# A nanobody interface on an acyl carrier protein

The surface covered by this nanobody brings together three stretches of its target, an acyl carrier protein from Micromonosporaceae: the start of the first helix, a loop in the latter half of the chain, and the C-terminal helix with its tail. All structures and binding effects reported here are computed, and none comes from measurement.

Target sequence: MTHDDDLLAIVRSAVAEVADGHPVTDDTPLIAERVVDSLSLLSLVARLEQRLPVRIGDSDVLPGNFASIRAIHRFLRDKISHAV

Starting nanobody: EVQLVESGGGLVQPGGSLRLSCAASGFSISIQLLAWFRQAPGKEREGVSGINTYVGSTYYADSVKGRFTISSDNAKNTVYLQMNSLRPEDTAVYYCARLVPFAGGSPSDSTVAYWGKGTLVTVSS

Modelled complex:
């Protein structure tokens, strides 16, 4: 029933791990507020791929997909639902 | 540390049943692609069944459809393979696996991120 809540929790945790103490909400603009830069984005992607059944390619790394925790959650929900 | 530990294998007569368990530790199975593989002596390891625990969808190899059922229990962090109507041809070492995403329907060795240690199933009179 609440697998979606588990997914959101994983995203929050992964973002917190790369945020280096920066306060983050689900709607915090991660790129615009420099919570995530090019190096920490690679780390974030690696953490998500390690924990979730997803492969995040270069074509997936778009500002709209990684703009916030909420955006990442929406992107991953769609991707995992179509994973084989 | 990520671990997958299979249990429930053994000797069973043709037509019998066994239930295999795969206890996962070091990660949650709640949002994963998990699978059972088997390898009979002298044969390549083959995918038997798989589950996407996020949506609940399942896969079965044609040779086991209608006889085997994959399921999961998130509270116990365990995946099961119920094997009914067993045949001598089902004799193999059975492995639990955590998969990476892949294109196409059947899991293969190239889609496995982590293997369990295996449990032997022998179907013989």
């Amino acid at each position: 029933m609440t697998h979606d809540d588990d997914l959101l929790a994983i995203v929050r945790s992964a973002v917190a791990e790369v945020a280096d103490g920066h306060p983050v909400t689900d709607d915090t603009p991660l790129i615009a507020e420099r919570v995530v830069d090019s190096l920490s984005l690679l780390s974030l992607v690696a953490r998500l791929e390690q924990r979730l059944p997803v492969r995040i390619g270069d074509s997936d790394v778009l500002p709209g997909n990684f703009a916030s925790i909420r955006a990442i959650h929406r992107f991953l929900r769609d991707k995992i639902s179509h994973a084989v | 540390e990520v671990q997958l530990v299979e249990s429930g294998g053994g000797l069973v007569q043709p037509g019998g049943s066994l239930r295999l368990s795969c206890a996962a530790s070091g990660f949650s199975i709640s949002i994963q692609l998990l699978a059972w593989f088997r390898q009979a002596p002298g044969k390549e390891r083959e995918g038997v069944s798989g589950i996407n625990t996020y949506v609940g969808s399942t896969y079965y190899a044609d040779s086991v459809k209608g006889r085997f059922t994959i399921s999961s229990d998130n509270a116990k962090n365990t995946v099961y393979l119920q094997m009914n109507s067993l045949r001598p041809e089902d004799t193999a070492v059975y492995y639990c696996a955590r998969l990476v995403p892949f294109a196409g329907g059947s899991p293969s060795d190239s889609t496995v991120a982590y293997w369990g240690k295996g449990t032997l199933v022998t179907v013989s009179s």

Residues are numbered sequentially along each chain, without an antibody numbering scheme. Each candidate is built on and compared with the parent, the best design up to that point. Mutations arrive in groups, so their individual effects can only be inferred.

## Contacts across the three binding loops

The first candidate is L33V/Y54Q/P101F. In the parent, L33 of CDR1 rests on target P53, A83 and V84, and P101 of CDR3 on target P53 and V54. Y54 of CDR2 lies against target H3, L7, R77 and I80 and hydrogen-bonds to D4. Once this variant is adopted, the binder is predicted to bind much more loosely. No reliable pose emerges, though losing the broad tyrosine ring is one plausible cause.

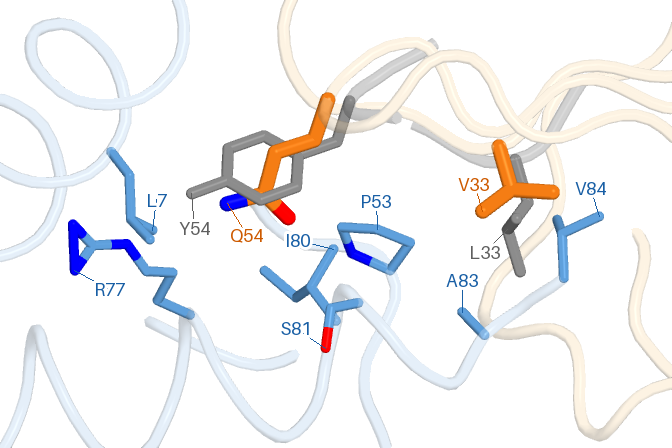
Y54Q and L33V near target L7, P53, I80 and A83, with old side chains in gray, new ones in orange and target residues in blue. The close-ups each come from a single predicted structure, whose polar contacts are dashed; a bond that most other predictions lack is treated as absent in the text.

S30K/A103P alters a CDR1 serine that hydrogen-bonds to target D6 and a CDR3 alanine with no persistent contact. There is reason to expect that it makes binding stronger. K30 forms a salt bridge with target D6 and leans on H3, so charge pairing may contribute. P103 makes no lasting contact but could stiffen its loop, where V100 gains target R55 and F102 leaves target V84. This candidate becomes the parent.

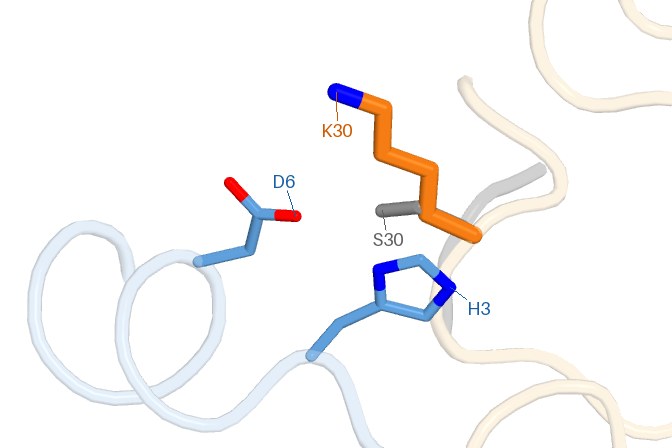
S30K beside target H3 and D6.

In I31L/L33V/S110D, the original I31 of CDR1 sits among target D6, L7, L52, P53 and I80. L33 covers target P53, A83 and V84, and S110 of CDR3 hydrogen-bonds to the V84 backbone. The predicted grip of this variant loosens. L31 reaches target I10 but gives up P53 and I80, V33 loses target A83, and D110 merely grazes target R55. Although V100 gains contacts, poorer packing against the target's C-terminal end seems to outweigh them, and the parent is kept.

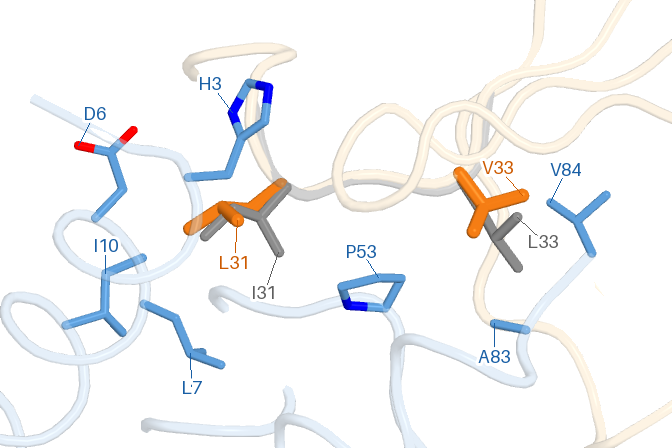
I31L and L33V with target L7, I10, P53, A83 and V84.

V55T/P101I changes a CDR2 valine lying on target S81 and the proline that now touches target P53, V54 and A83. With these installed, the nanobody is expected to prove a superior binder. T55 stays on S81, while I101 packs against target K79, I80 and A83 and makes backbone hydrogen bonds with P53 and R55. Unlike proline, isoleucine has a backbone NH to donate, which may help CDR3 pair with the target loop. Binder P103 and P107 also settle on target G57 and H82, respectively, although the K30 salt bridge lapses. Both mutations pass into the new parent.

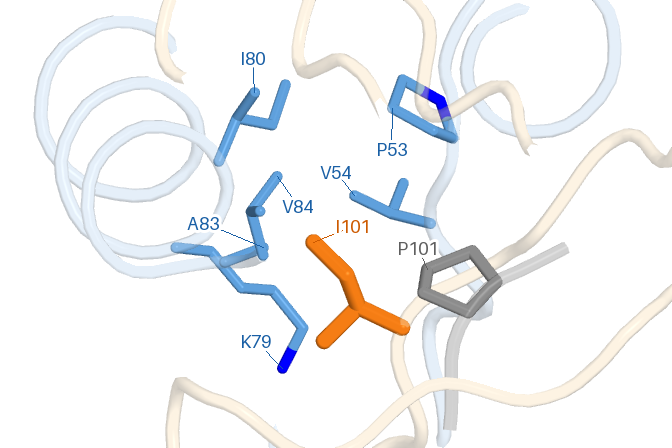
P101I among target P53, V54, K79, I80 and A83.

## CDR3 and its neighbours

Next comes S110V/A113E, at CDR3 positions where S110 now has no stable partner and A113 only brushes target R55. The resulting binder is predicted to be about as tight as the parent. E113 forms a salt bridge with R55, and V110 skims target A83. Binder R98 and P107 lose their respective contacts with target Q50 and H82, so gains and losses may cancel. Neither mutation is carried forward.

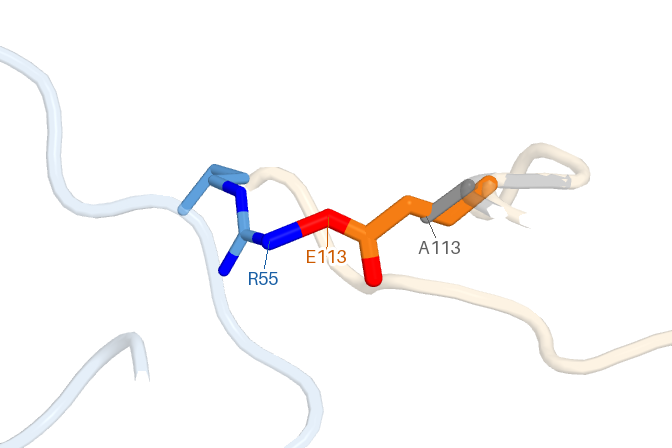
A113E beside target R55.

T55Y/P107F puts aromatic rings where the parent's threonine meets target S81 and its proline meets target H82. Once they are adopted, modelled binding becomes much looser, and the parent stands. Each ring touches the same target residue as its predecessor, so the contacts do not explain the drop. Extra bulk or the loss of proline's rigidity might be responsible.

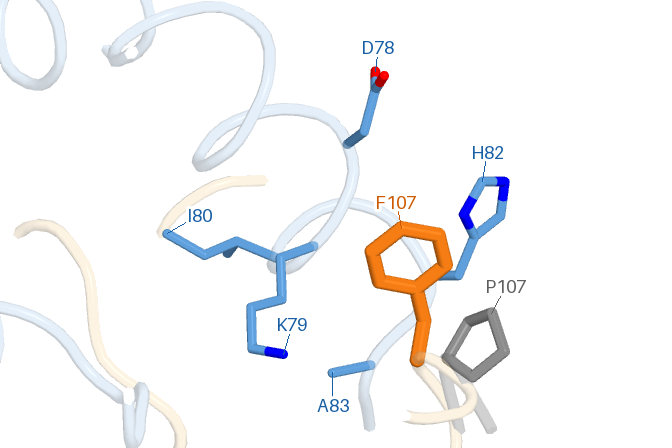
P107F near target K79, I80, H82 and A83.

R98I/I101F replaces the CDR3 arginine that hydrogen-bonds to the target Q50 backbone, and the isoleucine that pairs with the target loop and rests on K79, I80 and A83. There is reason to expect far weaker binding, and the candidate is dropped without a dependable pose. Isoleucine cannot reproduce the arginine's bond. Phenylalanine at binder position 101 has now appeared in two poorly performing candidates, suggesting that its ring may be too bulky there.

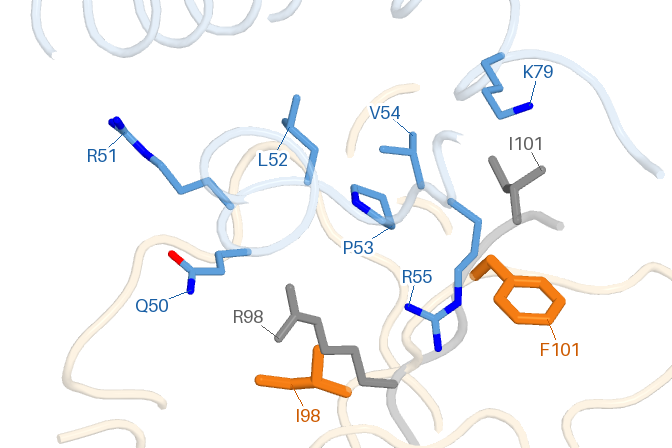
I101F and R98I along target Q50 to R55, with K79.

## CDR1 and CDR2 between the helices and the loop

Q32Y/R98M changes two polar side chains: Q32 of CDR1 hydrogen-bonds to the backbone of target R51, and R98 to that of Q50. The computed grip loosens sharply, no credible pose is found, and the parent remains. Backbone carbonyls near the end of a helix often need a donor. Methionine offers none, and tyrosine probably holds its hydroxyl in an unsuitable place.

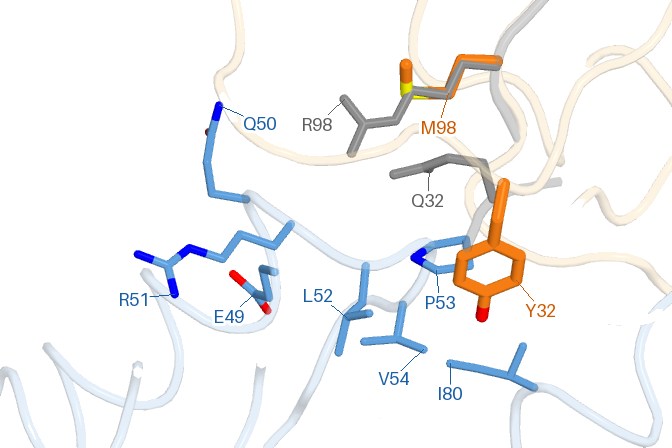
Q32Y and R98M near target Q50, R51 and P53, with the variant laid onto the earlier design's pose.

L33W/T53Y enlarges the leucine on target P53 and A83 and a CDR2 threonine that hardly reaches target H3. With both rings installed, the nanobody is predicted to be a greatly inferior binder, and they are discarded. Its placement is uncertain, so crowding remains a conjecture. Together with the earlier valine variants, the result hints that leucine is a suitable size for binder position 33.

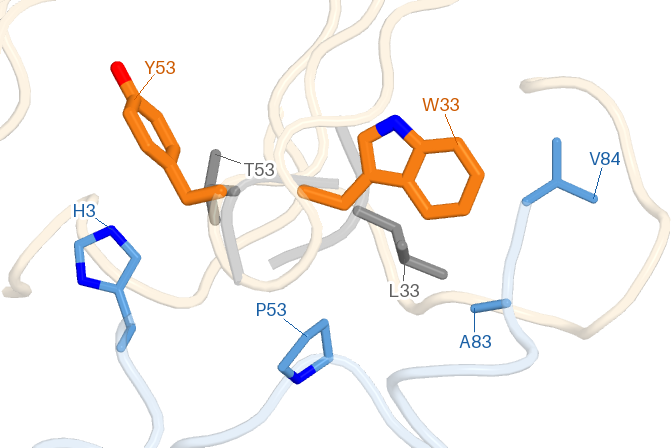
L33W and T53Y near target H3, P53, A83 and V84.

I31R/Q32E/T55Q involves the isoleucine among target D6, L7, L52 and I80, the glutamine bonded to target R51, and the threonine on target S81. The resulting binder is expected to be far looser than the parent, which is retained. The model cannot place it reliably. Arginine would bring charge into a largely nonpolar patch, and glutamate cannot ordinarily donate a hydrogen bond to a backbone carbonyl.

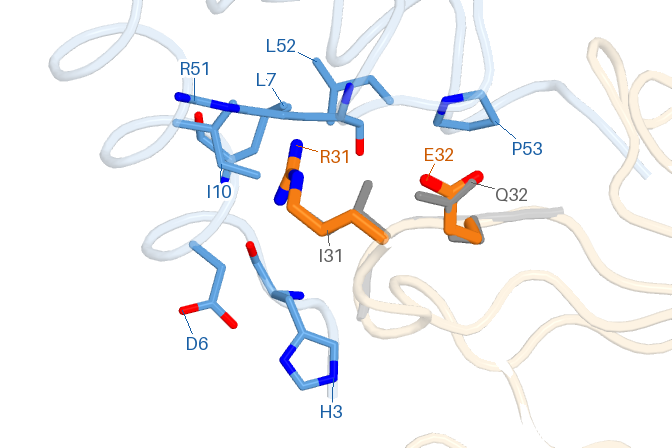
I31R and Q32E near target D6, L7, R51 and L52, with the variant laid onto the earlier design's pose.

In Y54D/P103I, the outgoing tyrosine spans target H3, D4, L7, R77 and I80, hydrogen-bonding to D4 and the H3 backbone. The outgoing proline lies on target R55 and G57. Once this variant is adopted, predicted binding is much looser, with no convincing pose, so it goes no further. Aspartate would cover far less surface and may be repelled by target D4, while isoleucine could relax the shape of CDR3.

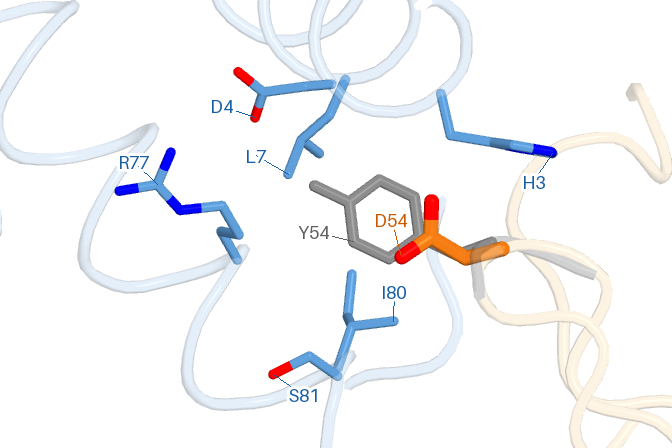
Y54D with target H3, D4, L7, R77 and I80.

K30S/Q32L restores serine in place of a lysine that now only grazes target H3 and D6, and replaces the glutamine bonded to the target R51 backbone. There is reason to expect much weaker binding, and the parent is unchanged. No trustworthy pose is available. Since the starting design accommodates S30, suspicion falls more on leucine's inability to supply the glutamine's hydrogen bond.

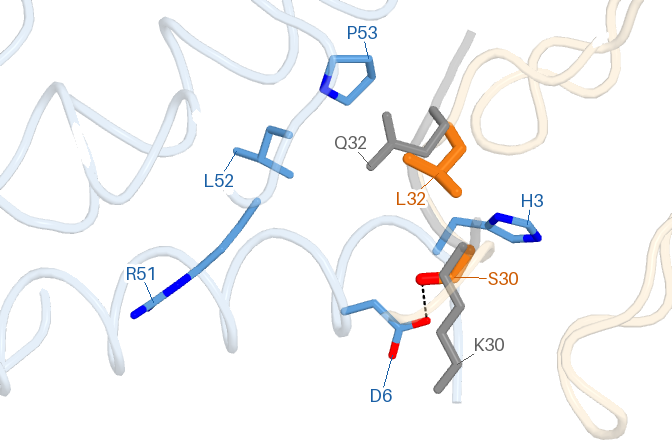
K30S and Q32L near target H3, D6, R51 and P53.

## The nonpolar patch and its rim

I31Q/P107M exchanges the isoleucine seated against target D6, L7, L52 and I80, and the proline on target H82. The predicted grip loosens greatly, the binder finds no well-defined position, and the candidate is set aside. A polar amide may be costly to bury among these aliphatic side chains, and methionine removes a constraint from CDR3.

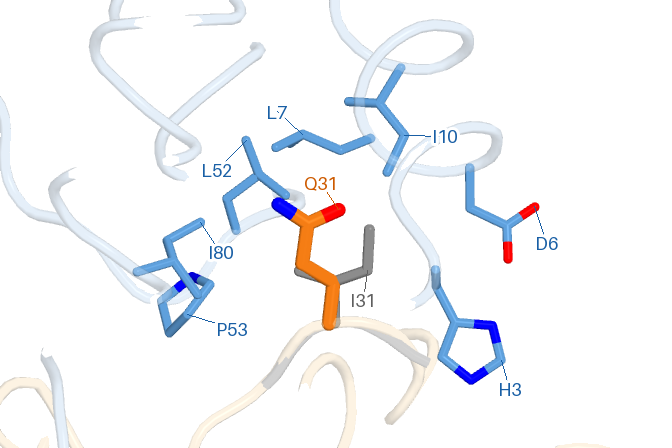
I31Q near target L7, L52 and I80, with the variant laid onto the earlier design's pose.

I31V/L99M/Y114F shortens the same isoleucine and alters two CDR3 residues: L99, in faint contact with target P53, and Y114, which has no regular partner. With these conservative changes installed, the nanobody is expected to prove a markedly inferior binder, and the parent holds. V31 trades target L7 for I10, while M99 and F114 add no contacts. The K30 salt bridge returns, but binder I101 loses its backbone bonds to target P53 and R55, which may matter more.

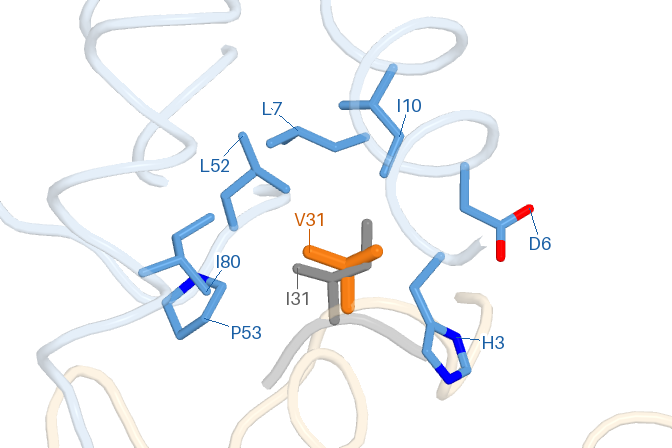
I31V among target D6, L7, I10, L52 and I80.

I31W/Y54H/F102R changes both binder side chains that share target L7 and I80, along with a CDR3 phenylalanine whose backbone hydrogen-bonds to target K79. This binder is computed to be far looser than the parent and is not retained. W31 still reaches L7, L52 and I80, but H54 contacts only target H3 and S81, abandoning D4, L7, R77 and I80. R102 scarcely meets target R55 and K79, both positively charged like itself. Reduced coverage and charge repulsion could each contribute.

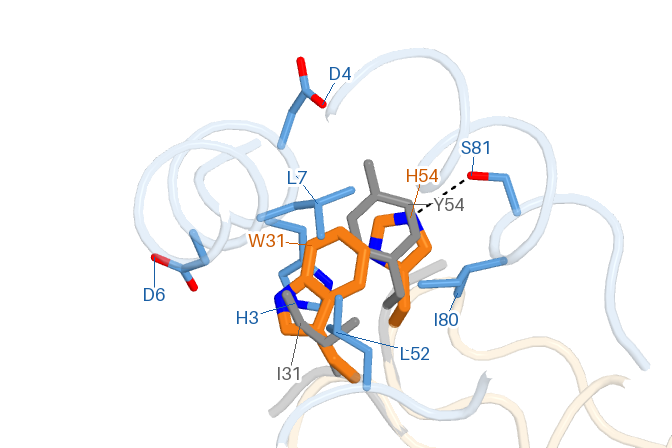
I31W and Y54H near target H3, D4, L7, I80 and S81.

T55V/F102G/A113E concerns the threonine on target S81, the phenylalanine bonded through its backbone to target K79, and the alanine just within reach of target R55. Once this variant is adopted, the binder is predicted to bind more tightly, and it becomes the parent. V55 stays on S81, G102 keeps the K79 bond without a side chain, and E113 pairs with R55. Binder K30 regains its salt bridge and framework N74 hydrogen-bonds to target H3, although R98 releases target Q50 and P103 leaves target G57. A113E brought no net gain alongside S110V, so the benefit may involve glycine's backbone freedom or the combination as a whole.

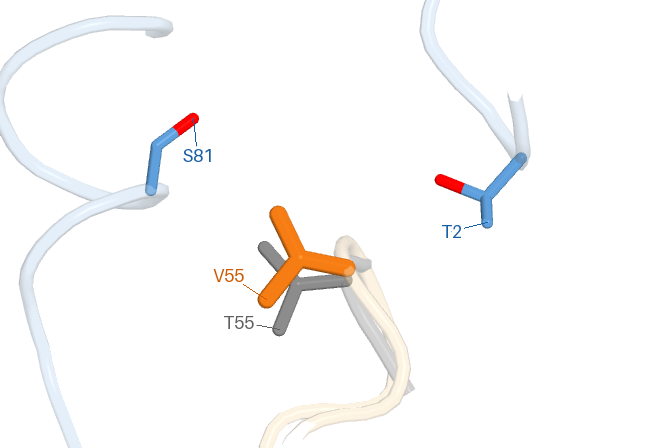
T55V near target T2 and S81.

## The assembled interface

This last candidate is the best overall, with a confidently modelled interface and much stronger predicted binding than the starting nanobody. It carries S30K, P101I, F102G, A103P and A113E, while position 55 has returned to valine.

Final nanobody: EVQLVESGGGLVQPGGSLRLSCAASGFSIKIQLLAWFRQAPGKEREGVSGINTYVGSTYYADSVKGRFTISSDNAKNTVYLQMNSLRPEDTAVYYCARLVIGPGGSPSDSTVEYWGKGTLVTVSS

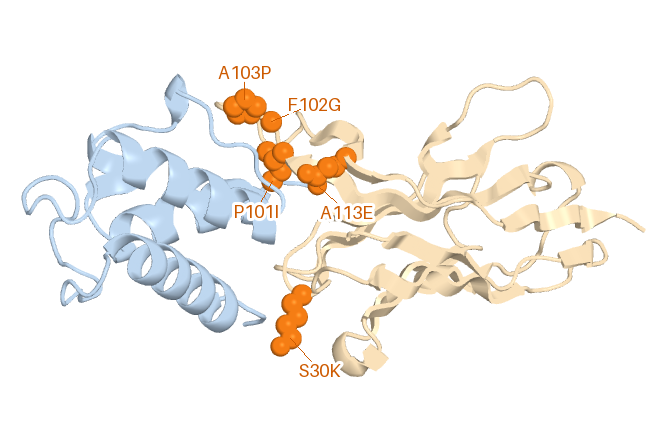
The final complex, with the target in pale blue, the binder in pale orange and side chains that differ from the start as orange spheres.

The predictions favor close nonpolar coverage of target L7, L52, P53, I80 and A83, supplied by binder I31, L33, Y54 and I101. Isoleucine appears to suit position 31 in both shape and polarity, and tyrosine at 54 combines broad packing with a hydrogen bond to target D4. They also favor backbone bonding: binder Q32 to target R51, N52 to I80 and A83, I101 to P53 and R55, and G102 to K79. Around this core, they prefer a small residue at binder position 55, prolines at 103 and 107, and complementary charges, K30 for target D6 and E113 for target R55, although a salt bridge does not guarantee a gain.

Allowing for the grouped mutations, the predictions argue against replacing binder I31, Q32 or Y54, resizing L33, or adding aromatic bulk at positions 55, 101 and 107.